A histidine on a loop stands out among the largely β-strand residues that form this site on the target, bacteriophage lambda head decoration protein D from Flavobacteriaceae. The binder is a 69-residue miniprotein with three helices. All structures and outcomes here are computed estimates of the interface, untested by experiment.

Target sequence: MSQVNLDGTPKEISTDNDSIVIKEVLIDIPGGKSLDVSGYTPTDVIKAGHIIIEETATGELKPLNVTDDEYVSLPSLHTYKGVLIATVLKSKPLASVMLSGDVNEAASPYPVPSGAKTALTHILFTQD

Starting binder: DPDWDRFSRRLDDYLRRHGGYSEEELDEYFEEFREVLRRFMEREGVSEYEPSYDAMRRNFMRLVRRKLQ

Predicted complex (target, then binder):
């Protein structure tokens, strides 16, 4: 007879969608980068396909913030940088960022802003 | 990226005028694609991790097919 009450482990994040949204990575930032997540509040999980921005003065990479399930406008003194390749937790925000490649926009965590598509010229945003 | 913009416009104009492509001319555009990518990688500080020829060709052909839609 066993009832297992030994689980003290937090739920693991799901990464099953990562290979659906990230169709091909051509160029990425090597070695991963720590994201500045201090201003990101909507969830504890940042999913593959999330738009990554860069603070121009520092080079700090951040997830573009979200309000009401939509990306906010690009903050001043930031540029669009790329797309998050693999889902991460805010508590362990070591990220791989696509600079060039192919993204399934239909599977993106939030609708991709037209400004991001215009700025991220080396990324193909497709609807499949 | 102004290098990409010039390349992309030239490729788009070529494909529209011909309603398609010849392999010889497309190979010339692919060489431009590779040069533009190399310059982009230099600006981003990632030059030592150049993609494989096949990966670049696949991505380039997706761009071509998208422009022909």
């Amino acid at each position: 007879m066993s009832q297992v009450n030994l689980d003290g482990t937090p739920k693991e994040i799901s990464t099953d969608n990562d290979s659906i949204v990230i169709k091909e990575v051509l160029i990425d930032i090597p070695g991963g980068k720590s994201l500045d997540v201090s201003g990101y509040t909507p969830t504890d999980v940042i999913k593959a396909g999330h738009i990554i921005i860069e603070e121009t003065a520092t080079g700090e990479l951040k997830p573009l913030n979200v309000t009401d399930d939509e990306y906010v406008s690009l903050p001043s003194l930031h540029t669009y940088k790329g797309v998050l390749i693999a889902t991460v937790l805010k508590s362990k925000p070591l990220a791989s960022v696509m600079l060039s490649g192919d993204v399934n926009e239909a599977a993106s965590p939030y609708p991709v802003p037209s400004g991001a598509k215009t700025a991220l010229t080396h990324i193909l945003f497709t609807q499949d | 990226d102004p290098d990409w913009d010039r390349f992309s416009r030239r490729l788009d104009d070529y494909l529209r005028r011909h309603g398609g492509y010849s392999e010889e001319e497309l190979d010339e555009y692919f060489e431009e694609f590779r040069e533009v990518l190399r310059r982009f990688m230099e600006r981003e500080g990632v030059s030592e991790y150049e993609p494989s020829y096949d990966a670049m060709r696949r991505n380039f052909m997706r761009l071509v097919r998208r422009k022909l839609q």

That histidine, target His122, meets binder residues Asp1, Trp4 and Phe40. The target also presents nonpolar Leu26, Ile27, Pro30 and Leu99, covered mainly by the binder's second helix and the following loop. Binder Glu44 forms a salt bridge with target Lys81, while on the third helix Arg58 pairs with target Glu24, and Arg62 with target Glu24 and Asp102. Each round mutates the reference, meaning the best design so far, and is compared with it.

## Round 1: L37A/M56N/R62Q

With L37A/M56N/R62Q, predicted binding is greatly reduced. In the reference, binder Leu37 rests against target Leu26 and Ile27, Met56 grazes target Leu26, and Arg62 bridges two target carboxylates. The variant gives up both nonpolar bulk and a positive charge, and cannot be placed reliably. Either loss could matter, and the starting design stays.

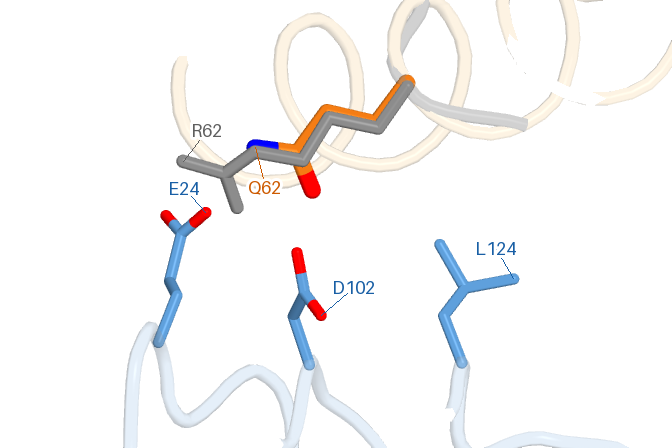
R62Q laid onto the reference pose, with the old side chain gray, the new one orange, and target Glu24, Asp102 and Leu124 blue. Dashes in these pictures mark polar contacts in a single prediction; the text counts only contacts that most of the models share.

## Round 2: F40S

F40S is predicted to be strongly deleterious and is discarded. From the second helix, binder Phe40 spans target Ile27, Leu99 and His122. With serine, no dependable binding mode emerges, probably because a small polar group cannot cover the surface that the ring buries.

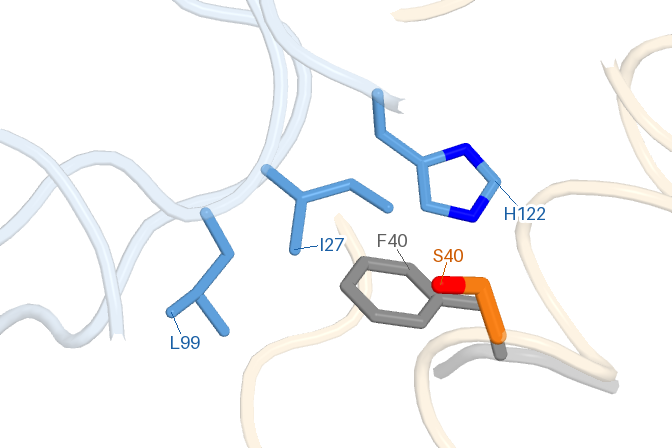
F40S beside target Ile27, Leu99 and His122.

## Round 3: F40N/V46N/M56H

The modelled interface deteriorates sharply with F40N/V46N/M56H, so the reference stands. Binder Phe40 and Val46 both contact target Leu99, and both become polar amides, which are costly to bury without hydrogen-bond partners. The variant's placement is uncertain, and the three effects cannot be separated.

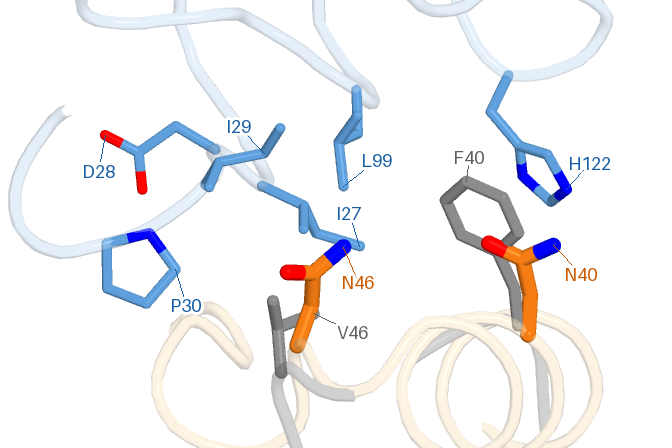
F40N/V46N overlaid on the reference pose, near target Ile27, Pro30, Leu99 and His122.

## Round 4: F40H

F40H makes the modelled interaction weaker and is not kept. Binder His40 still touches target His122 but loses Ile27 and Leu99. The penalty is milder than with serine, suggesting that a ring does part of the job, while the target's aliphatic side chains prefer a less polar partner.

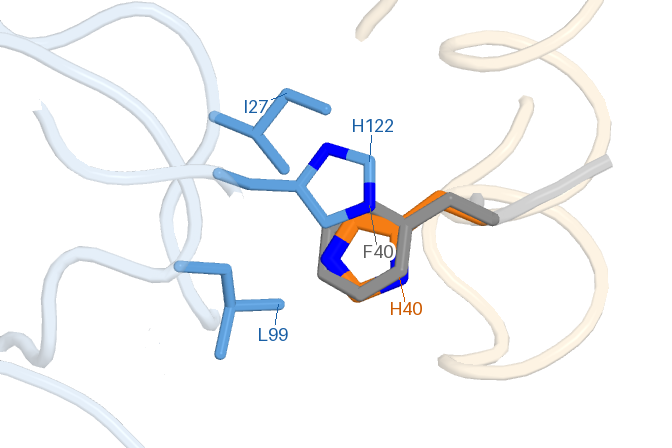
F40H with target Ile27, Leu99 and His122.

## Round 5: F40L/M56K/N59F

F40L/M56K/N59F is predicted to be roughly neutral, leaving the reference in place. Binder Leu40 holds target Ile27 and His122 but misses Leu99, and Lys56, like methionine, only skims target Leu26. Binder Phe59 keeps asparagine's contact with target Leu26 and adds Gly101 and Leu124. Elsewhere, some packing on target Ile27 and Glu24 disappears, so gains and losses may cancel.

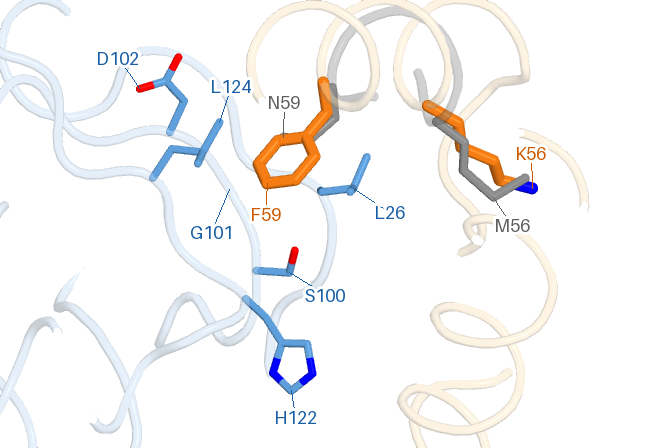
M56K/N59F near target Leu26, Gly101 and Leu124.

## Round 6: M56A

Predicted binding is essentially unchanged by M56A, which is not adopted. Either side chain makes only marginal contact with target Leu26, although binder Pro51 loses its contact with target Ile27. Methionine seems to contribute little in this design.

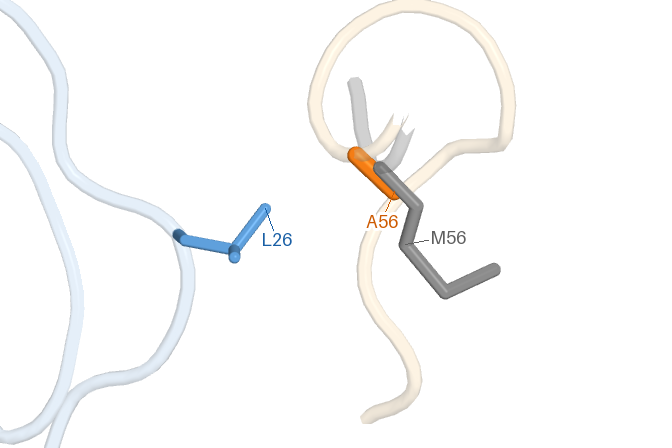
M56A beside target Leu26.

## Round 7: W4Y/L37N/N59L

The modelled interface improves with W4Y/L37N/N59L, which becomes the reference. Binder Tyr4 preserves packing against target Thr121 and His122, though tryptophan's hydrogen bond to the Thr121 backbone is gone. Binder Asn37 retains target Ile27 but releases Leu26. On the third helix, Leu59 covers target Gly101 as well as Leu26, Met56 settles against target Leu26, and Arg62 loses packing on target Glu24.

Replacing an amide with leucine beside a nonpolar patch plausibly helps, but no mutation here is tested alone.

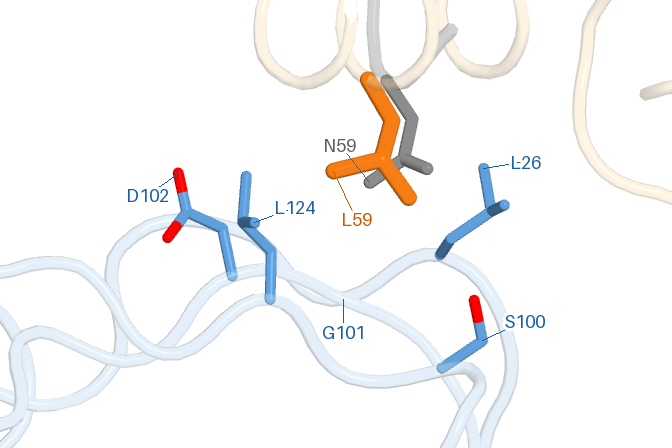
N59L among target Leu26, Gly101, Asp102 and Leu124.

## Round 8: D1K/Y49N/A55T

D1K/Y49N/A55T leaves the modelled interaction much weaker and is dropped. Binder Asp1 hydrogen-bonds to target His122, whereas lysine hardly reaches it. In the binder's loop, Tyr49 lies against target Pro30, which asparagine only brushes. Binder Thr55 packs more closely than alanine on target Glu24 and Leu26, but a new contact need not outweigh losses elsewhere.

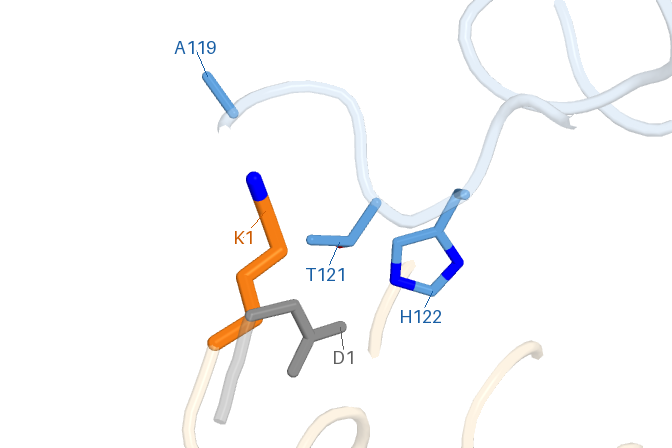
D1K near target Ala119, Thr121 and His122.

## Round 9: D13E/R34M/V46L

Predicted binding is improved by D13E/R34M/V46L, and all three mutations carry forward. Binder positions 13 and 34 have no lasting target contact before or after. At loop position 46, leucine meets target Pro30 where valine met Leu99. Nearby, binder Tyr49 gains packing on target Ile27 and hydrogen bonds to both the backbone and side chain of target Asp28. The longer leucine may reseat the loop, although indirect help from the other mutations remains possible.

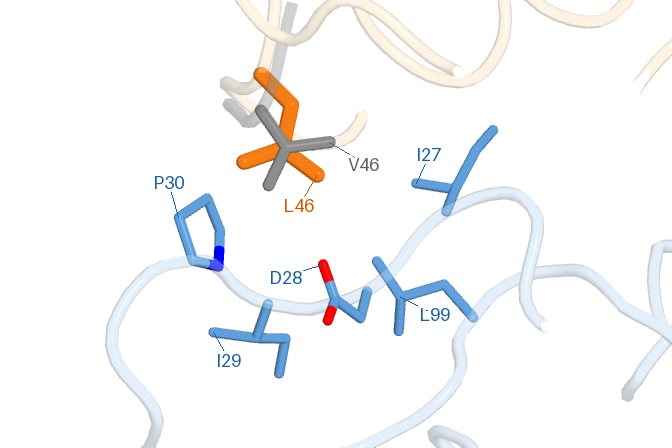
V46L with target Ile27, Asp28, Pro30 and Leu99.

## Round 10: L46M/Y49R/R58K

L46M/Y49R/R58K is predicted to be highly deleterious and is rejected. Binder Arg49 keeps the backbone hydrogen bond to target Asp28 and forms a salt bridge with it, but loses tyrosine's packing across target Ile27, Asp28 and Pro30. Binder Met46 shifts from target Pro30 to Ile29 and Leu99, and Lys58 drops the salt bridge to target Glu24. Conserving a charge does not guarantee conserving its interaction.

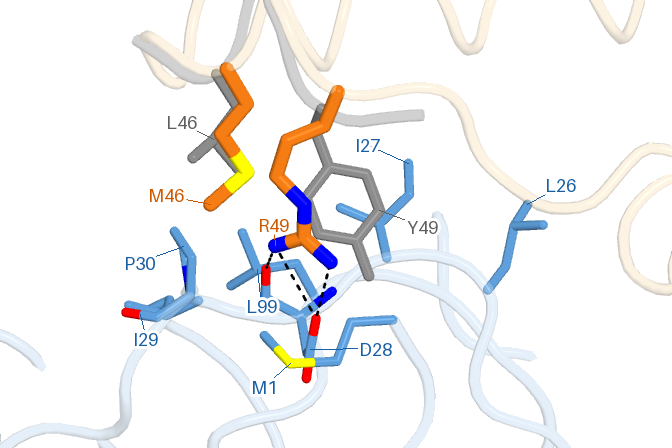
L46M/Y49R near target Ile27, Asp28, Ile29, Pro30 and Leu99.

## Round 11: V36L

With V36L alone, the modelled interface deteriorates severely, so valine stays. Both side chains at this second-helix position scarcely touch target His122, leaving the result unexplained locally. However, binder Asn37 and Tyr49 lose target Ile27, and Tyr49 loses its hydrogen bond to the target Asp28 backbone. The extra bulk may disturb how the binder packs or sits.

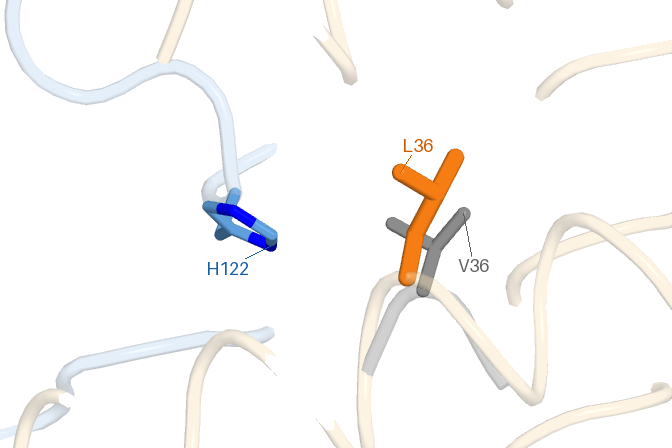
V36L beside target His122.

## Round 12: Y4W/F40I/M56V

Y4W/F40I/M56V greatly reduces predicted binding and is set aside. No trustworthy pose remains to compare with binder Tyr4 and Phe40 around target His122, or Met56 on target Leu26. Tryptophan is tolerated in the starting design, so suspicion falls on isoleucine and valine, whose β-branching suits helices less well and changes their packing shape.

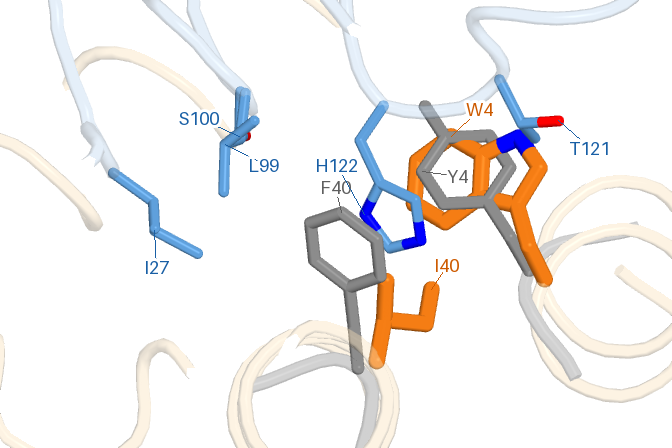
Y4W/F40I superposed on the reference pose, with target Ile27, Leu99, Thr121 and His122.

## Round 13: H18G

H18G is predicted to be about neutral and is not retained. Neither residue at this first-helix position steadily engages the target. Binder Arg66 gains a contact with target Leu124, without evident benefit.

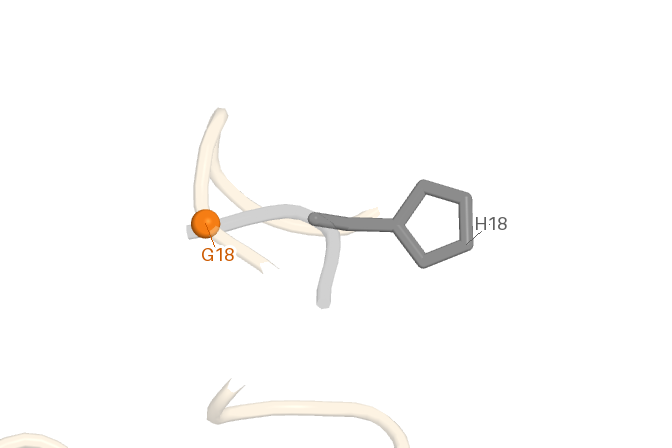
H18G, with no target residue near enough to draw.

## Round 14: D1V/F40H/E44F

The modelled interaction gets far weaker with D1V/F40H/E44F, and the reference holds. Valine cannot reproduce the side-chain hydrogen bond from binder Asp1 to target His122, nor phenylalanine the salt bridge from binder Glu44 to target Lys81. These losses may compound the F40H penalty seen in round 4, but the pose is too uncertain to tell.

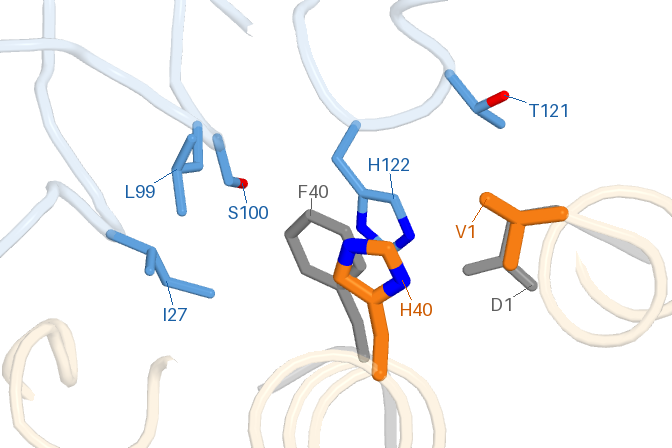
D1V/F40H mapped onto the reference pose, near target Ile27, Leu99, Thr121 and His122.

## Round 15: D1H/Y4S/A55Y

D1H/Y4S/A55Y is predicted to be severely deleterious and goes no further. Binder Asp1 and Tyr4 both lie against target Thr121 and His122, and serine offers far less surface than tyrosine. Binder Ala55 already touches target Glu24, so a large ring might crowd it. Without a convincing model of the complex, both explanations are tentative.

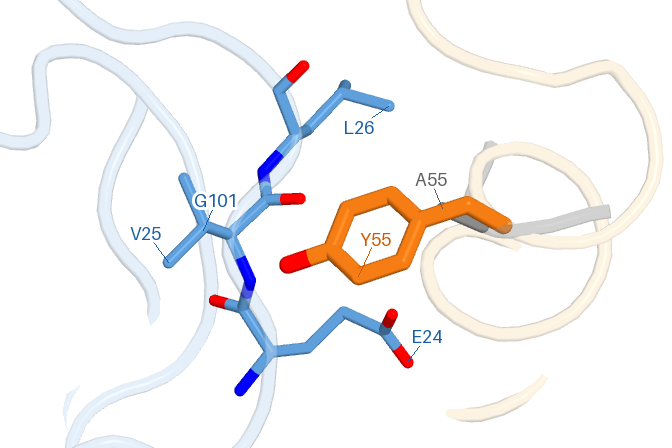
A55Y placed on the reference pose, with target Glu24, Val25, Leu26 and Gly101.

## Round 16: Y49I/S52Y/L59E

Predicted binding is sharply reduced by Y49I/S52Y/L59E, which is abandoned. Isoleucine lacks the hydroxyl that binder Tyr49 can offer target Asp28, and Tyr52 adds bulk where serine just grazes target Leu26. Binder Leu59 by now covers target Leu26, Gly101 and Leu124, so glutamate would bring charge onto a nonpolar patch near target Asp102. Any of these could explain why no reliable pose is found.

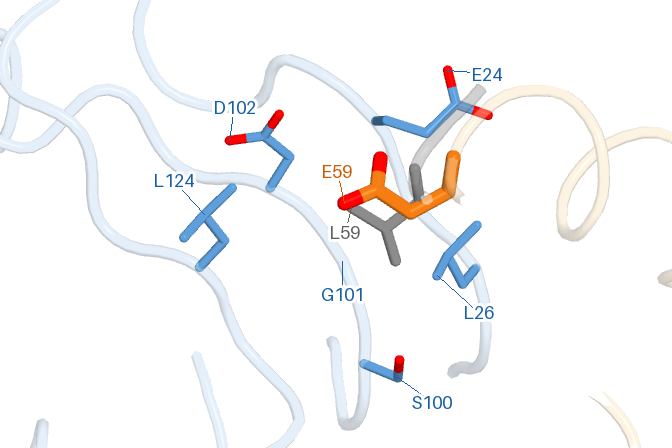
L59E among target Leu26, Gly101, Asp102 and Leu124.

## Round 17: Y29F

Y29F leaves predicted binding about unchanged, and tyrosine is kept. This second-helix position has no persistent target contact with or without its hydroxyl. Elsewhere, binder Arg66 picks up target Leu124, while binder Tyr49 lets go of target Pro30.

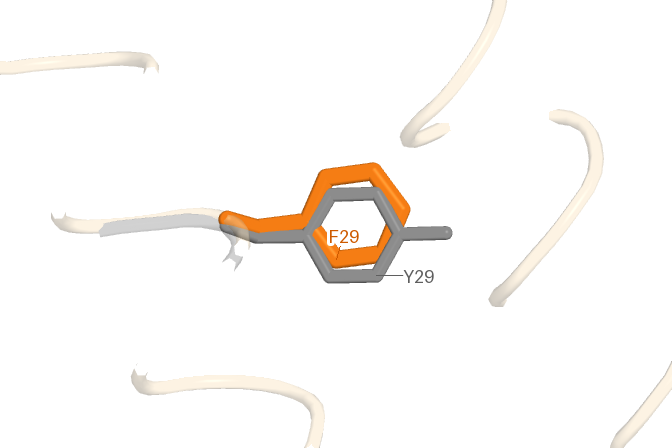
Y29F, with no target residue within drawing distance.

## Round 18: S47P

S47P is predicted to be beneficial and joins the reference. Neither serine nor proline makes steady target contact. Binder Arg66 gains target Leu124, while Asn37 loses packing on target Ile27 and Tyr49 on target Asp28. These shifts do not explain the result, since the Arg66 contact also appears in neutral rounds. Proline restricts the backbone and may steady the binder loop carrying Leu46 and Tyr49.

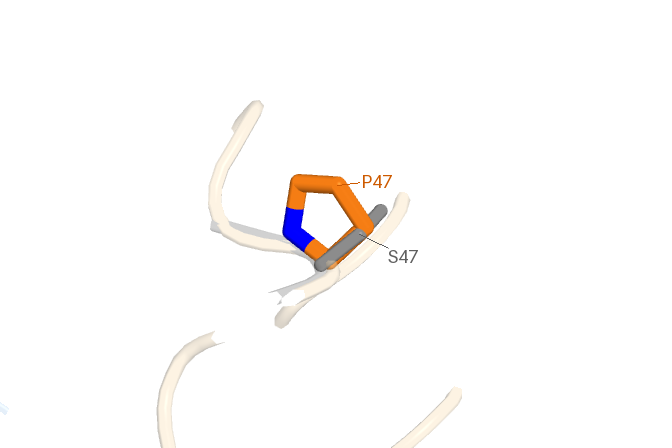
S47P, with no target residue close enough to show.

## The final design

The best design comes from round 18 and carries W4Y/D13E/R34M/L37N/V46L/S47P/N59L. Its predicted binding is greatly improved over the start, and its interface is modelled with confidence.

Final binder: DPDYDRFSRRLDEYLRRHGGYSEEELDEYFEEFMEVNRRFMEREGLPEYEPSYDAMRRLFMRLVRRKLQ

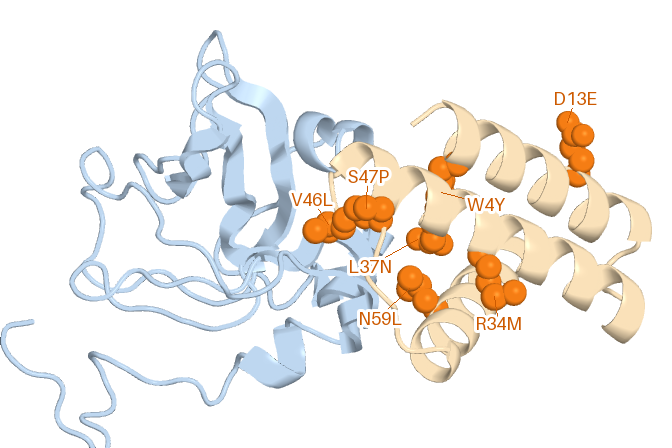
The final complex, with the target pale blue, the binder pale orange, and side chains that differ from the start as orange spheres.

## What this target wants

The predictions favor a nonpolar centre edged with polar partners. Binder position 40 is best served by phenylalanine, spanning target Ile27, Leu99 and His122, though leucine is tolerated in one combination. Position 59 suits a hydrophobic residue such as leucine over target Leu26, Gly101 and Leu124. Binder Met41, Pro51 and Met56 complete the cover of target Leu26 and Ile27. The favored binder loop combines Leu46 against target Pro30, proline at 47, and Tyr49, which both packs and hydrogen-bonds along target residues 27 to 30.

At the edges, the best models place binder Asp1 and an aromatic residue 4 against target Thr121 and His122. They pair binder Glu44 with target Lys81, direct Arg58 and Arg62 at the target's Glu24 and Asp102 patch, and let Arg66 hydrogen-bond to the backbone of target Phe125.

The clearest things to avoid are a small or polar residue at binder position 40 and leucine at 36, each deleterious alone in the predictions. Combinations that replace Asp1 or Tyr49, remove a salt-bridging residue, enlarge Ala55 or put a negative charge at 59 are also disfavored, although each mutation's share remains unresolved.